Researcher: The binder covers a surface of geranylgeranylglyceryl phosphate synthase from Flavobacteriales where hydrophobic strand residues meet glycine- and serine-rich loops and a short helix.

The target sequence is MKILEYIRQAKKEQRKLLAILIDPDKISNTDVLISSLKSYPPDLIFIGGSSVEKSQFDLVIEAIYKNNICPVIIFPGDHKQVSDYSDAILLLSLISGRNPEYLIGQHVKAAQTLERYNGDVIPTSYVLVNGFQRTSVQEISQTEPLNPNDIDLIVDTVIAGKLMGHQLHYLEAGSGAKKSIPSLVIKSVSACSPHPIIVGGGIRDIETARDIWQAGADVIVVGNGFEDRPSLLEELLGSRS

The starting design, a three-helix minibinder of 67 residues, is WYMLMLRNVAKDLFAKYKASGKKDPRLDQLFQDVMDAYDAFKANGETADDEEDVLDAMEDFATRYLQ

Computed backbone of the complex, before any changes:
């Protein structure tokens, strides 16, 4: 089954999914990681999202994929993070910003590689939502996150992504975020698009995860922190119902 | 991913600055501050405090670059 169809079917069944994001740059012992994942298998594994060397990326993703734990999805940090030891790749467009490199430029650089890729290539809205105030950063980068209180802009951004053909909406608070995506934002996005919603950033306890799933997220993404807290992973898996 | 994206923006802009032939030691130092803050962010497990340090360093670099 194609991974996009798996996620869509879970949404239809109101079955909530847990994804674990693995940063290959932080993995020193793949055997320990795989043992943990086998003990508490997530619904999905996301791999990538860092400036890791290609060789380390390839080493980690192959080890995980060959153990057949669950679907493996590439969350690319750049256009070079592609491996056939995976089931899908998120083709991320940073639509919260206006920087052409992150809207389409990376895709052009990866076009031939993605054309030959054996898994699912999934067009994905990547929407940063965080309330900070770095004006010069915004001007120079055109990547500043949307204000979580600007519901109209967030909704219009997601609608535009839907109309452009994006099949998933990834709402991101940031890996270091103190707060997760607010429930009102998630509810508002859920109301404006039929496509599955992925939420990441700032999810550090079961109560937050439940609120996010209740608000309309179809997938939540938690980082490597589960290795230090296996009871958290067990609790998250048990709370999906 | 956002911090990596900002780090890459800084690298691209610094490369343009170097290619221009301009000499601005303050900008050189501010670029290094961004790289150092990003490296610390990754090394320390992507904490909220280190994220703020990357954003602050990037703001200082961006402010100088725009002058």
């Amino acid at each position: 089954m194609k991974i996009l169809e798996y996620i869509r079917q879970a949404k239809k069944e109101q079955r909530k999914l847990l994804a674990i994001l693995i940063d290959p740059d932080k993995i020193s012992n793949t055997d320990v990681l795989i043992s943990s994942l086998k003990s508490y298998p997530p619904d999905l594994i996301f791999i990538g999202g860092s400036s890791v060397e290609k060789s380390q990326f390839d080493l980690v993703i192959e080890a995980i994929y060959k153990n057949n734990i669950c679907p493996v999805i590439i969350f690319p940090g750049d256009h070079k993070q592609v491996s056939d030891y995976s089931d899908a790749i998120l083709l991320l467009s940073l639509i919260s910003g206006r920087n052409p490199e992150y809207l389409i430029g990376q895709h052009v650089k990866a076009a031939q590689t993605l054309e030959r890729y054996n898994g699912d290539v999934i067009p994905t809205s990547y929407v940063l939502v965080n309330g900070f105030q770095r004006t010069s950063v915004q001007e120079i980068s055109q990547t500043e996150p949307l204000n979580p209180n600007d519901i109209d802009l967030i909704v219009d951004t997601v609608i535009a992504g839907k109309l452009m053909g994006h099949q998933l909406h990834y709402l991101e608070a940031g890996s270091g975020a103190k707060k997760s995506i607010p429930s009102l934002v998630i509810k508002s996005v859920s109301a404006c698009s039929p496509h599955p919603i992925i939420v990441g950033g700032g999810i550090r306890d079961i109560e937050t995860a439940r609120d996010i799933w209740q608000a309309g997220a179809d997938v939540i993404v938690v980082g490597n922190g589960f290795e230090d807290r296996p009871s958290l992973l067990e609790e998250l898996l048990g709370s999906r119902s | 991913w956002y911090m990596l994206m900002l780090r890459n923006v800084a690298k691209d802009l610094f490369a343009k600055y170097k290619a221009s032939g301009k000499k601005d030691p303050r900008l050189d130092q501010l670029f290094q501050d961004v790289m150092d803050a990003y490296d610390a962010f990754k090394a320390n497990g992507e904490t909220a405090d280190d994220e703020e340090d990357v954003l602050d360093a990037m703001e200082d670099f961006a402010t100088r670059y725009l002058q």

How do they fit together?

Modeller: The binder's N-terminus reaches target Phe75, Leu92 and Tyr126, while its third helix runs along target Arg134 and the helix carrying Ser136, Val137 and Ile140. All structures and binding changes here are computational predictions, not observations.

Researcher: What happens with Leu55 to Met, Glu59 to Thr and Tyr65 to Phe, in the binder's third helix?

Modeller: Leu55 rests against target Phe132 and Arg134, Glu59 hydrogen-bonds to target Ser136 and Val137, and Tyr65 has no steady partner. The mutant shows a large predicted loss and cannot be placed reliably. Losing Glu59's bonds is a plausible cause, though the edits come together.

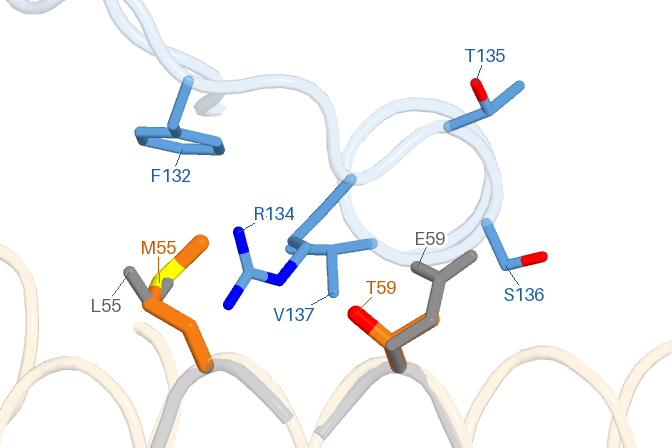
Glu59 to Thr and Leu55 to Met are overlaid on the parent pose near target Phe132, Arg134 and Ser136, with old side chains gray, new ones orange and target residues blue. Dashes in these pictures mark polar contacts in a single prediction; the text goes by what most predictions agree on, which may be fewer bonds.

Researcher: And Ala62 to Met?

Modeller: Ala62, in the same helix, sits against target Ser136 and Ile140. The predicted loss is large, with no dependable pose. This spot probably lacks room for a long side chain.

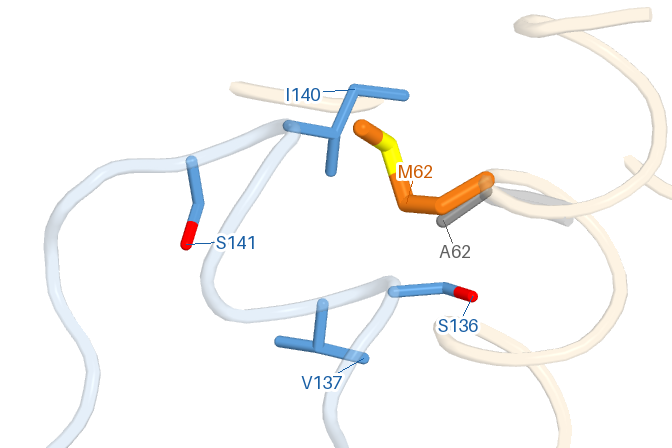
Ala62 to Met is overlaid on the parent pose beside target Ser136 and Ile140.

Researcher: What about Leu6 to Ile, Val9 to Ile and Leu66 to Thr?

Modeller: In the first helix, Leu6 touches target Val137 and Val9 touches target Ser141. In the third, Leu66 meets target Ser136 and Glu139. Predicted binding is about unchanged, so the parent sequence stays. Ile9 adds target Tyr102, while Ile6 and Thr66 only graze the surface, so small effects may cancel.

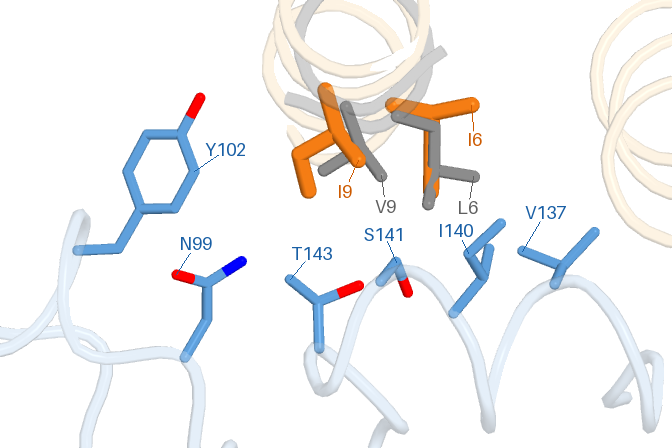
Val9 to Ile and Leu6 to Ile appear with target Tyr102, Val137 and Ser141.

Researcher: How does Leu6 to Tyr fare?

Modeller: Replacing the leucine that meets target Val137 brings a large predicted loss. No reliable pose emerges, and I infer that the bulky, polar-tipped ring fits this hydrophobic spot poorly.

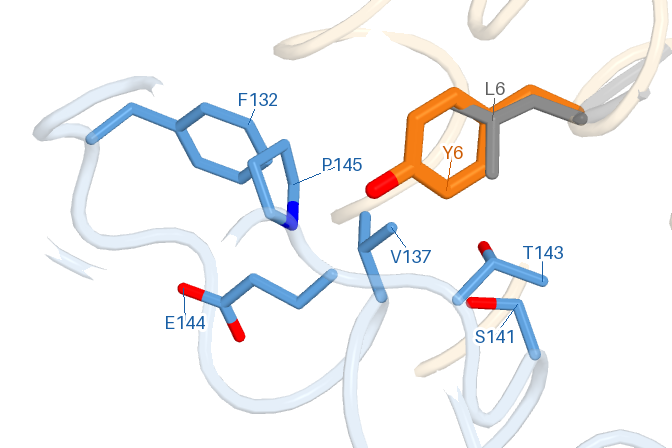
Leu6 to Tyr is overlaid on the parent pose near target Phe132, Val137 and Thr143.

Researcher: And Lys42 to Asn with Phe61 to Val?

Modeller: Lys42, in the second helix, forms a salt bridge with target Asp23, and Phe61, in the third, brushes target Ile140. A large predicted loss follows, leaving the placement uncertain. Neutral asparagine cannot keep the salt bridge, but removing the ring could also disturb the binder's own packing.

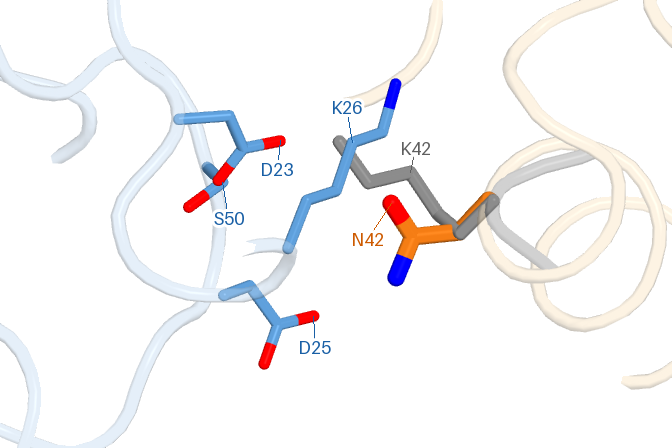
Lys42 to Asn is overlaid on the parent pose near target Asp23 and Lys26.

Researcher: What does Glu59 to Ser do alone?

Modeller: Glu59 lies against target Arg134 and bonds to the side chain of target Ser136 and the backbone of Ser136 and Val137. The mutant suffers a large predicted loss and has no trustworthy pose. A carboxylate suits the exposed backbone amides at the start of a helix, and serine, like threonine earlier, is probably too short to reach them.

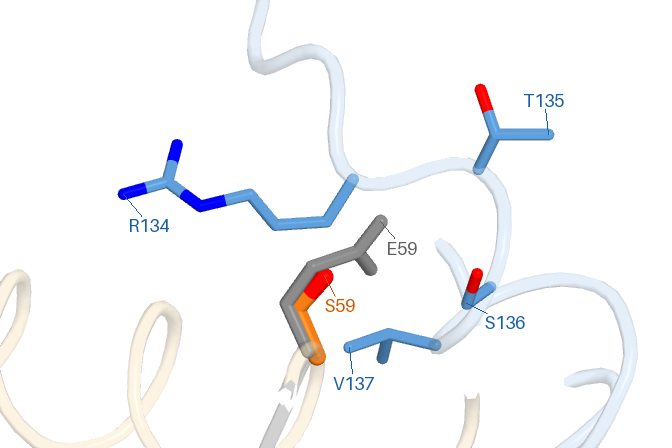
Glu59 to Ser is overlaid on the parent pose beside target Arg134, Ser136 and Val137.

Researcher: And Asn8 to His?

Modeller: Asn8, in the first helix, only skims target Tyr102. The result is a large predicted loss with no settled placement, which that faint contact does not explain.

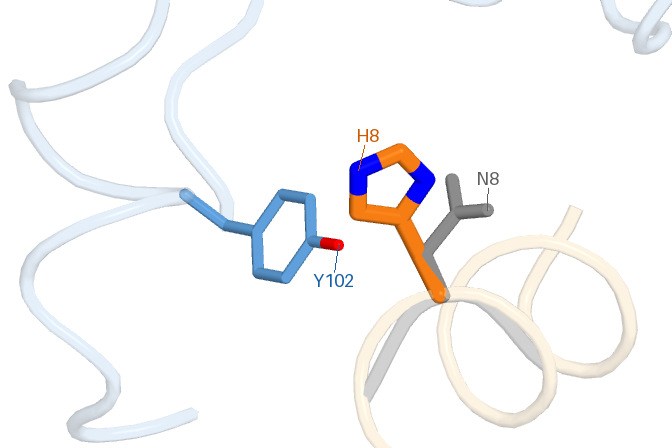
Asn8 to His is overlaid on the parent pose beside target Tyr102.

Researcher: What about Leu13 to Tyr, Glu51 to Arg and Leu66 to Val?

Modeller: Leu13, in the first helix, touches target Ile140. In the third, Glu51 touches target Gly176, and Leu66 meets target Ser136 and Glu139. Together the edits give a large predicted loss. Without a reliable pose or separate mutants, none can be singled out.

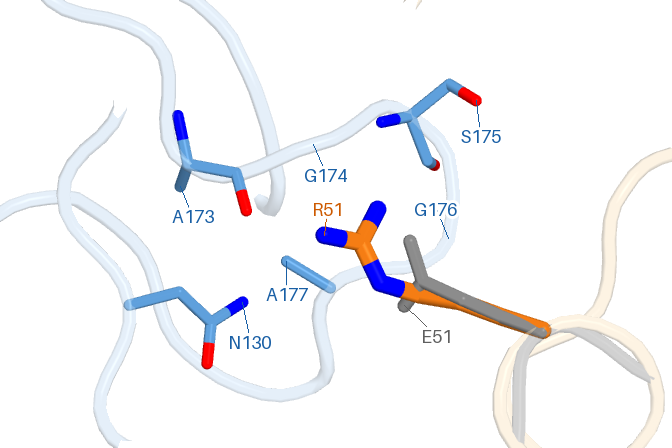
Glu51 to Arg is overlaid on the parent pose near target Ser175, Gly176 and Ala177.

Researcher: And Asn8 to Tyr, Asp56 to Gln and Thr63 to Asp?

Modeller: Asn8 skims target Tyr102, while on the third helix Asp56 forms a salt bridge with target Arg134 and Thr63 hydrogen-bonds to target Ser136. Predicted binding holds level, and the parent sequence stays. Tyr8 lightly touches target Tyr102 and nearby loops. Both polar links disappear, as does Glu59's bond to the Ser136 side chain, though its backbone bonds survive. The lost links may be dispensable, or Tyr8 may compensate.

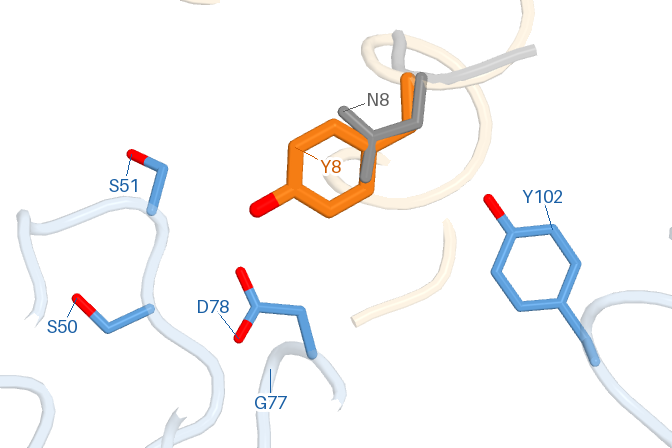
Asn8 to Tyr appears with target Ser50, Ser51, Gly77 and Tyr102.

Researcher: What comes of Leu13 to His with Asp33 to Asn?

Modeller: Leu13 leans on target Ile140, and Asp33, in the second helix, has no lasting target contact. This is a predicted gain, and both edits enter the parent sequence. His13 still meets Ile140, binder Val9 joins it, and binder Glu51 bonds to the backbone of target Gly176. Asn33 stays off the interface. The binder may seat better, but the credit cannot be divided.

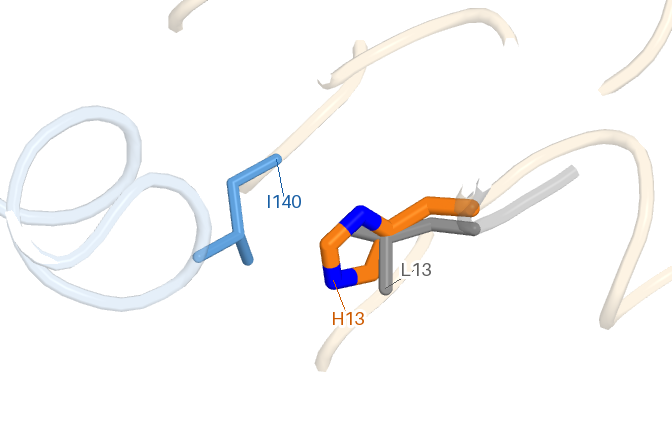
Leu13 to His appears beside target Ile140.

Researcher: And Phe41 to Met with Phe61 to His?

Modeller: Phe41, in the second helix, grazes target Ser175 and Gly176, and Phe61 now rests on target Ile140. The pair produces a large predicted loss and no dependable pose. Polar histidine may suit Ile140 poorly, or either edit may unsettle the binder's core.

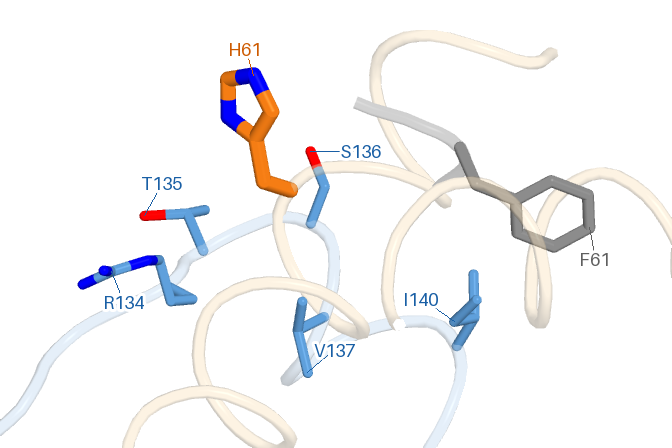
Phe61 to His is overlaid on the parent pose near target Val137 and Ile140.

Researcher: How about Leu6 to Thr, Asp56 to Glu and Tyr65 to Phe?

Modeller: Leu6 meets target Val137, Asp56 pairs with target Arg134, and Tyr65 lacks a steady contact. Here the predicted loss is large and the placement unresolved. I suspect the smaller, more polar Thr6, although Phe65 also appeared in an earlier losing mutant.

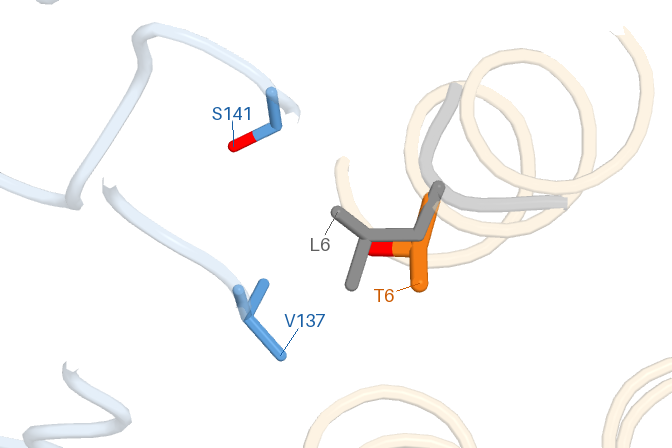
Leu6 to Thr is overlaid on the parent pose beside target Val137 and Ser141.

Researcher: And Tyr2 to Glu, Glu51 to Tyr and Phe61 to Leu?

Modeller: Tyr2, opening the first helix, touches target Leu128 and Pro145. Glu51 bonds to target Gly176, and Phe61 meets target Ile140. There is essentially no predicted change, so the parent sequence stands. Glu2 hydrogen-bonds to target Ser175 but approaches the like charge of target Glu172. Tyr51 touches Gly176 without the bond, and Leu61 loses steady contact. These effects plausibly offset one another.

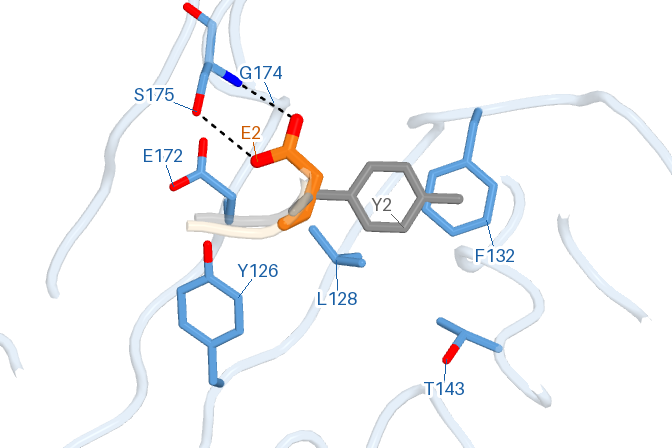
Tyr2 to Glu appears with target Leu128, Phe132, Glu172 and Ser175.

Researcher: What does Trp1 to Met do?

Modeller: Trp1, at the binder's tip, lies among target Phe75, Leu92, Leu94, Tyr102 and Tyr126 and bonds to the backbone of target Pro76. The edit yields a large predicted gain and joins the parent sequence. Met1 gives up that bond and contacts target Phe75, Gly77, Leu92 and Tyr126, while binder Met5 also reaches Tyr126. A flexible hydrophobic chain probably fits this pocket better than a rigid indole.

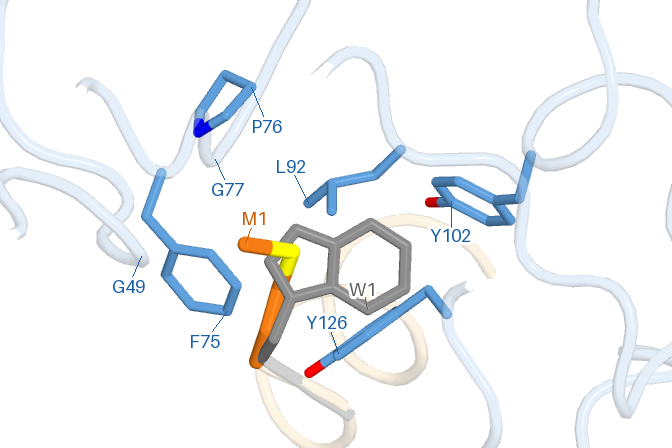
Trp1 to Met appears among target Phe75, Gly77, Leu92 and Tyr126.

Researcher: And Tyr2 to Glu by itself?

Modeller: Tyr2 now covers target Leu128, Phe132, Thr143 and Pro145. The outcome is a predicted loss. Glu2 keeps only Leu128, without the bonds to target Ser175 it made before, so it seems to surrender hydrophobic contact for little return.

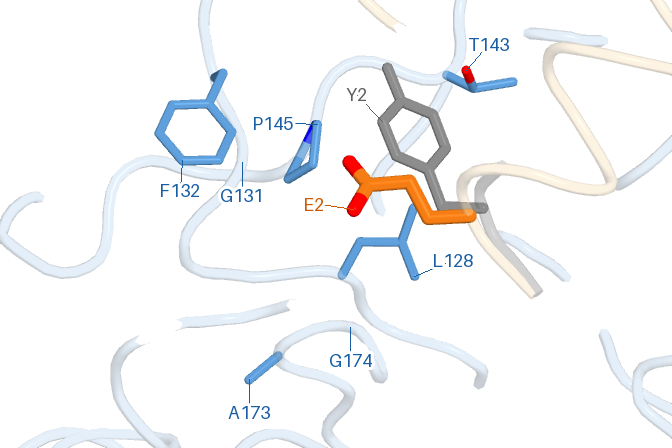
Tyr2 to Glu appears with target Leu128, Phe132, Thr143 and Pro145.

Researcher: What about Tyr2 to Ile, Glu51 to Arg and Asp53 to Asn?

Modeller: Tyr2 covers that same patch, Glu51 touches target Gly176 and bonds to the backbone of target Ala177, and Asp53, in the third helix, has no steady partner. A predicted gain carries all three edits forward. Ile2 nestles against target Tyr126, Leu128 and Phe132, Arg51 lies along Gly176 and Ala177, and Asn53 remains off the interface. Binder Met1 adds target Gly49 and Pro76, and binder Leu6 adds Phe132. Closer hydrophobic packing may be responsible, though no edit is isolated.

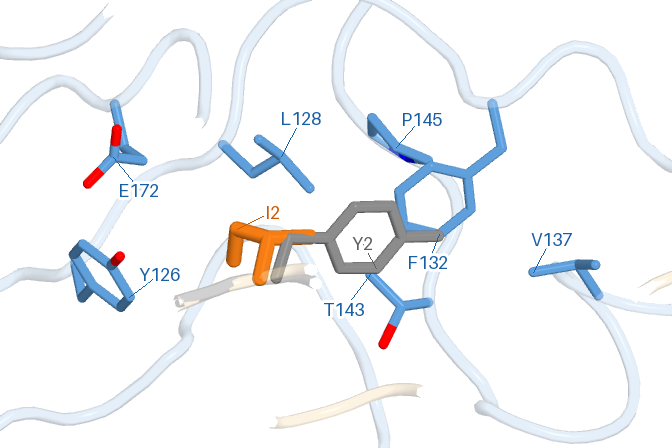
Tyr2 to Ile appears with target Tyr126, Leu128 and Phe132.

Researcher: Which design is best overall?

Modeller: The one carrying Met1, Ile2, His13, Asn33, Arg51 and Asn53, a large predicted gain over the start.

Its sequence is MIMLMLRNVAKDHFAKYKASGKKDPRLDQLFQNVMDAYDAFKANGETADDRENVLDAMEDFATRYLQ

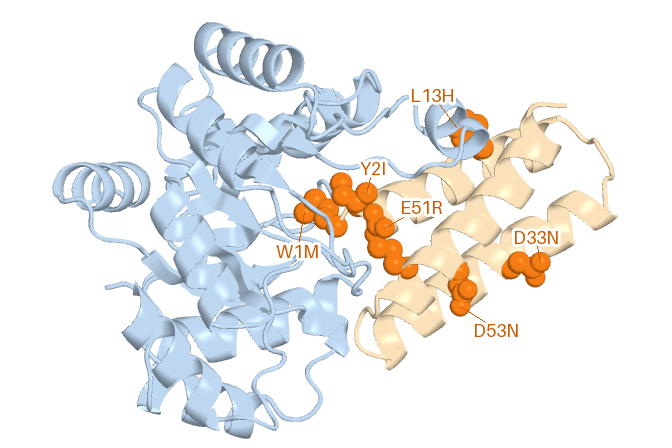
The whole final complex shows the target in pale blue and the binder in pale orange, with side chains that differ from the start as orange spheres.

Researcher: What does this target want from a binder?

Modeller: The predictions favor a flexible hydrophobic residue at binder position 1, against target Phe75, Leu92 and Tyr126, supported by hydrophobic contact at position 2 and a leucine-sized aliphatic side chain at 6. On the third helix, they favor Glu59 reaching the backbone of target Ser136 and Val137, and a small residue at 62. Binder Lys42, paired with target Asp23, and a sizeable hydrophobic residue at 61 look worth keeping, though that evidence comes from combined edits, as it does for His13 and Arg51. They argue against shortening Glu59, crowding positions 6 or 62, histidine at 8, and a glutamate at 2 without hydrogen-bond partners.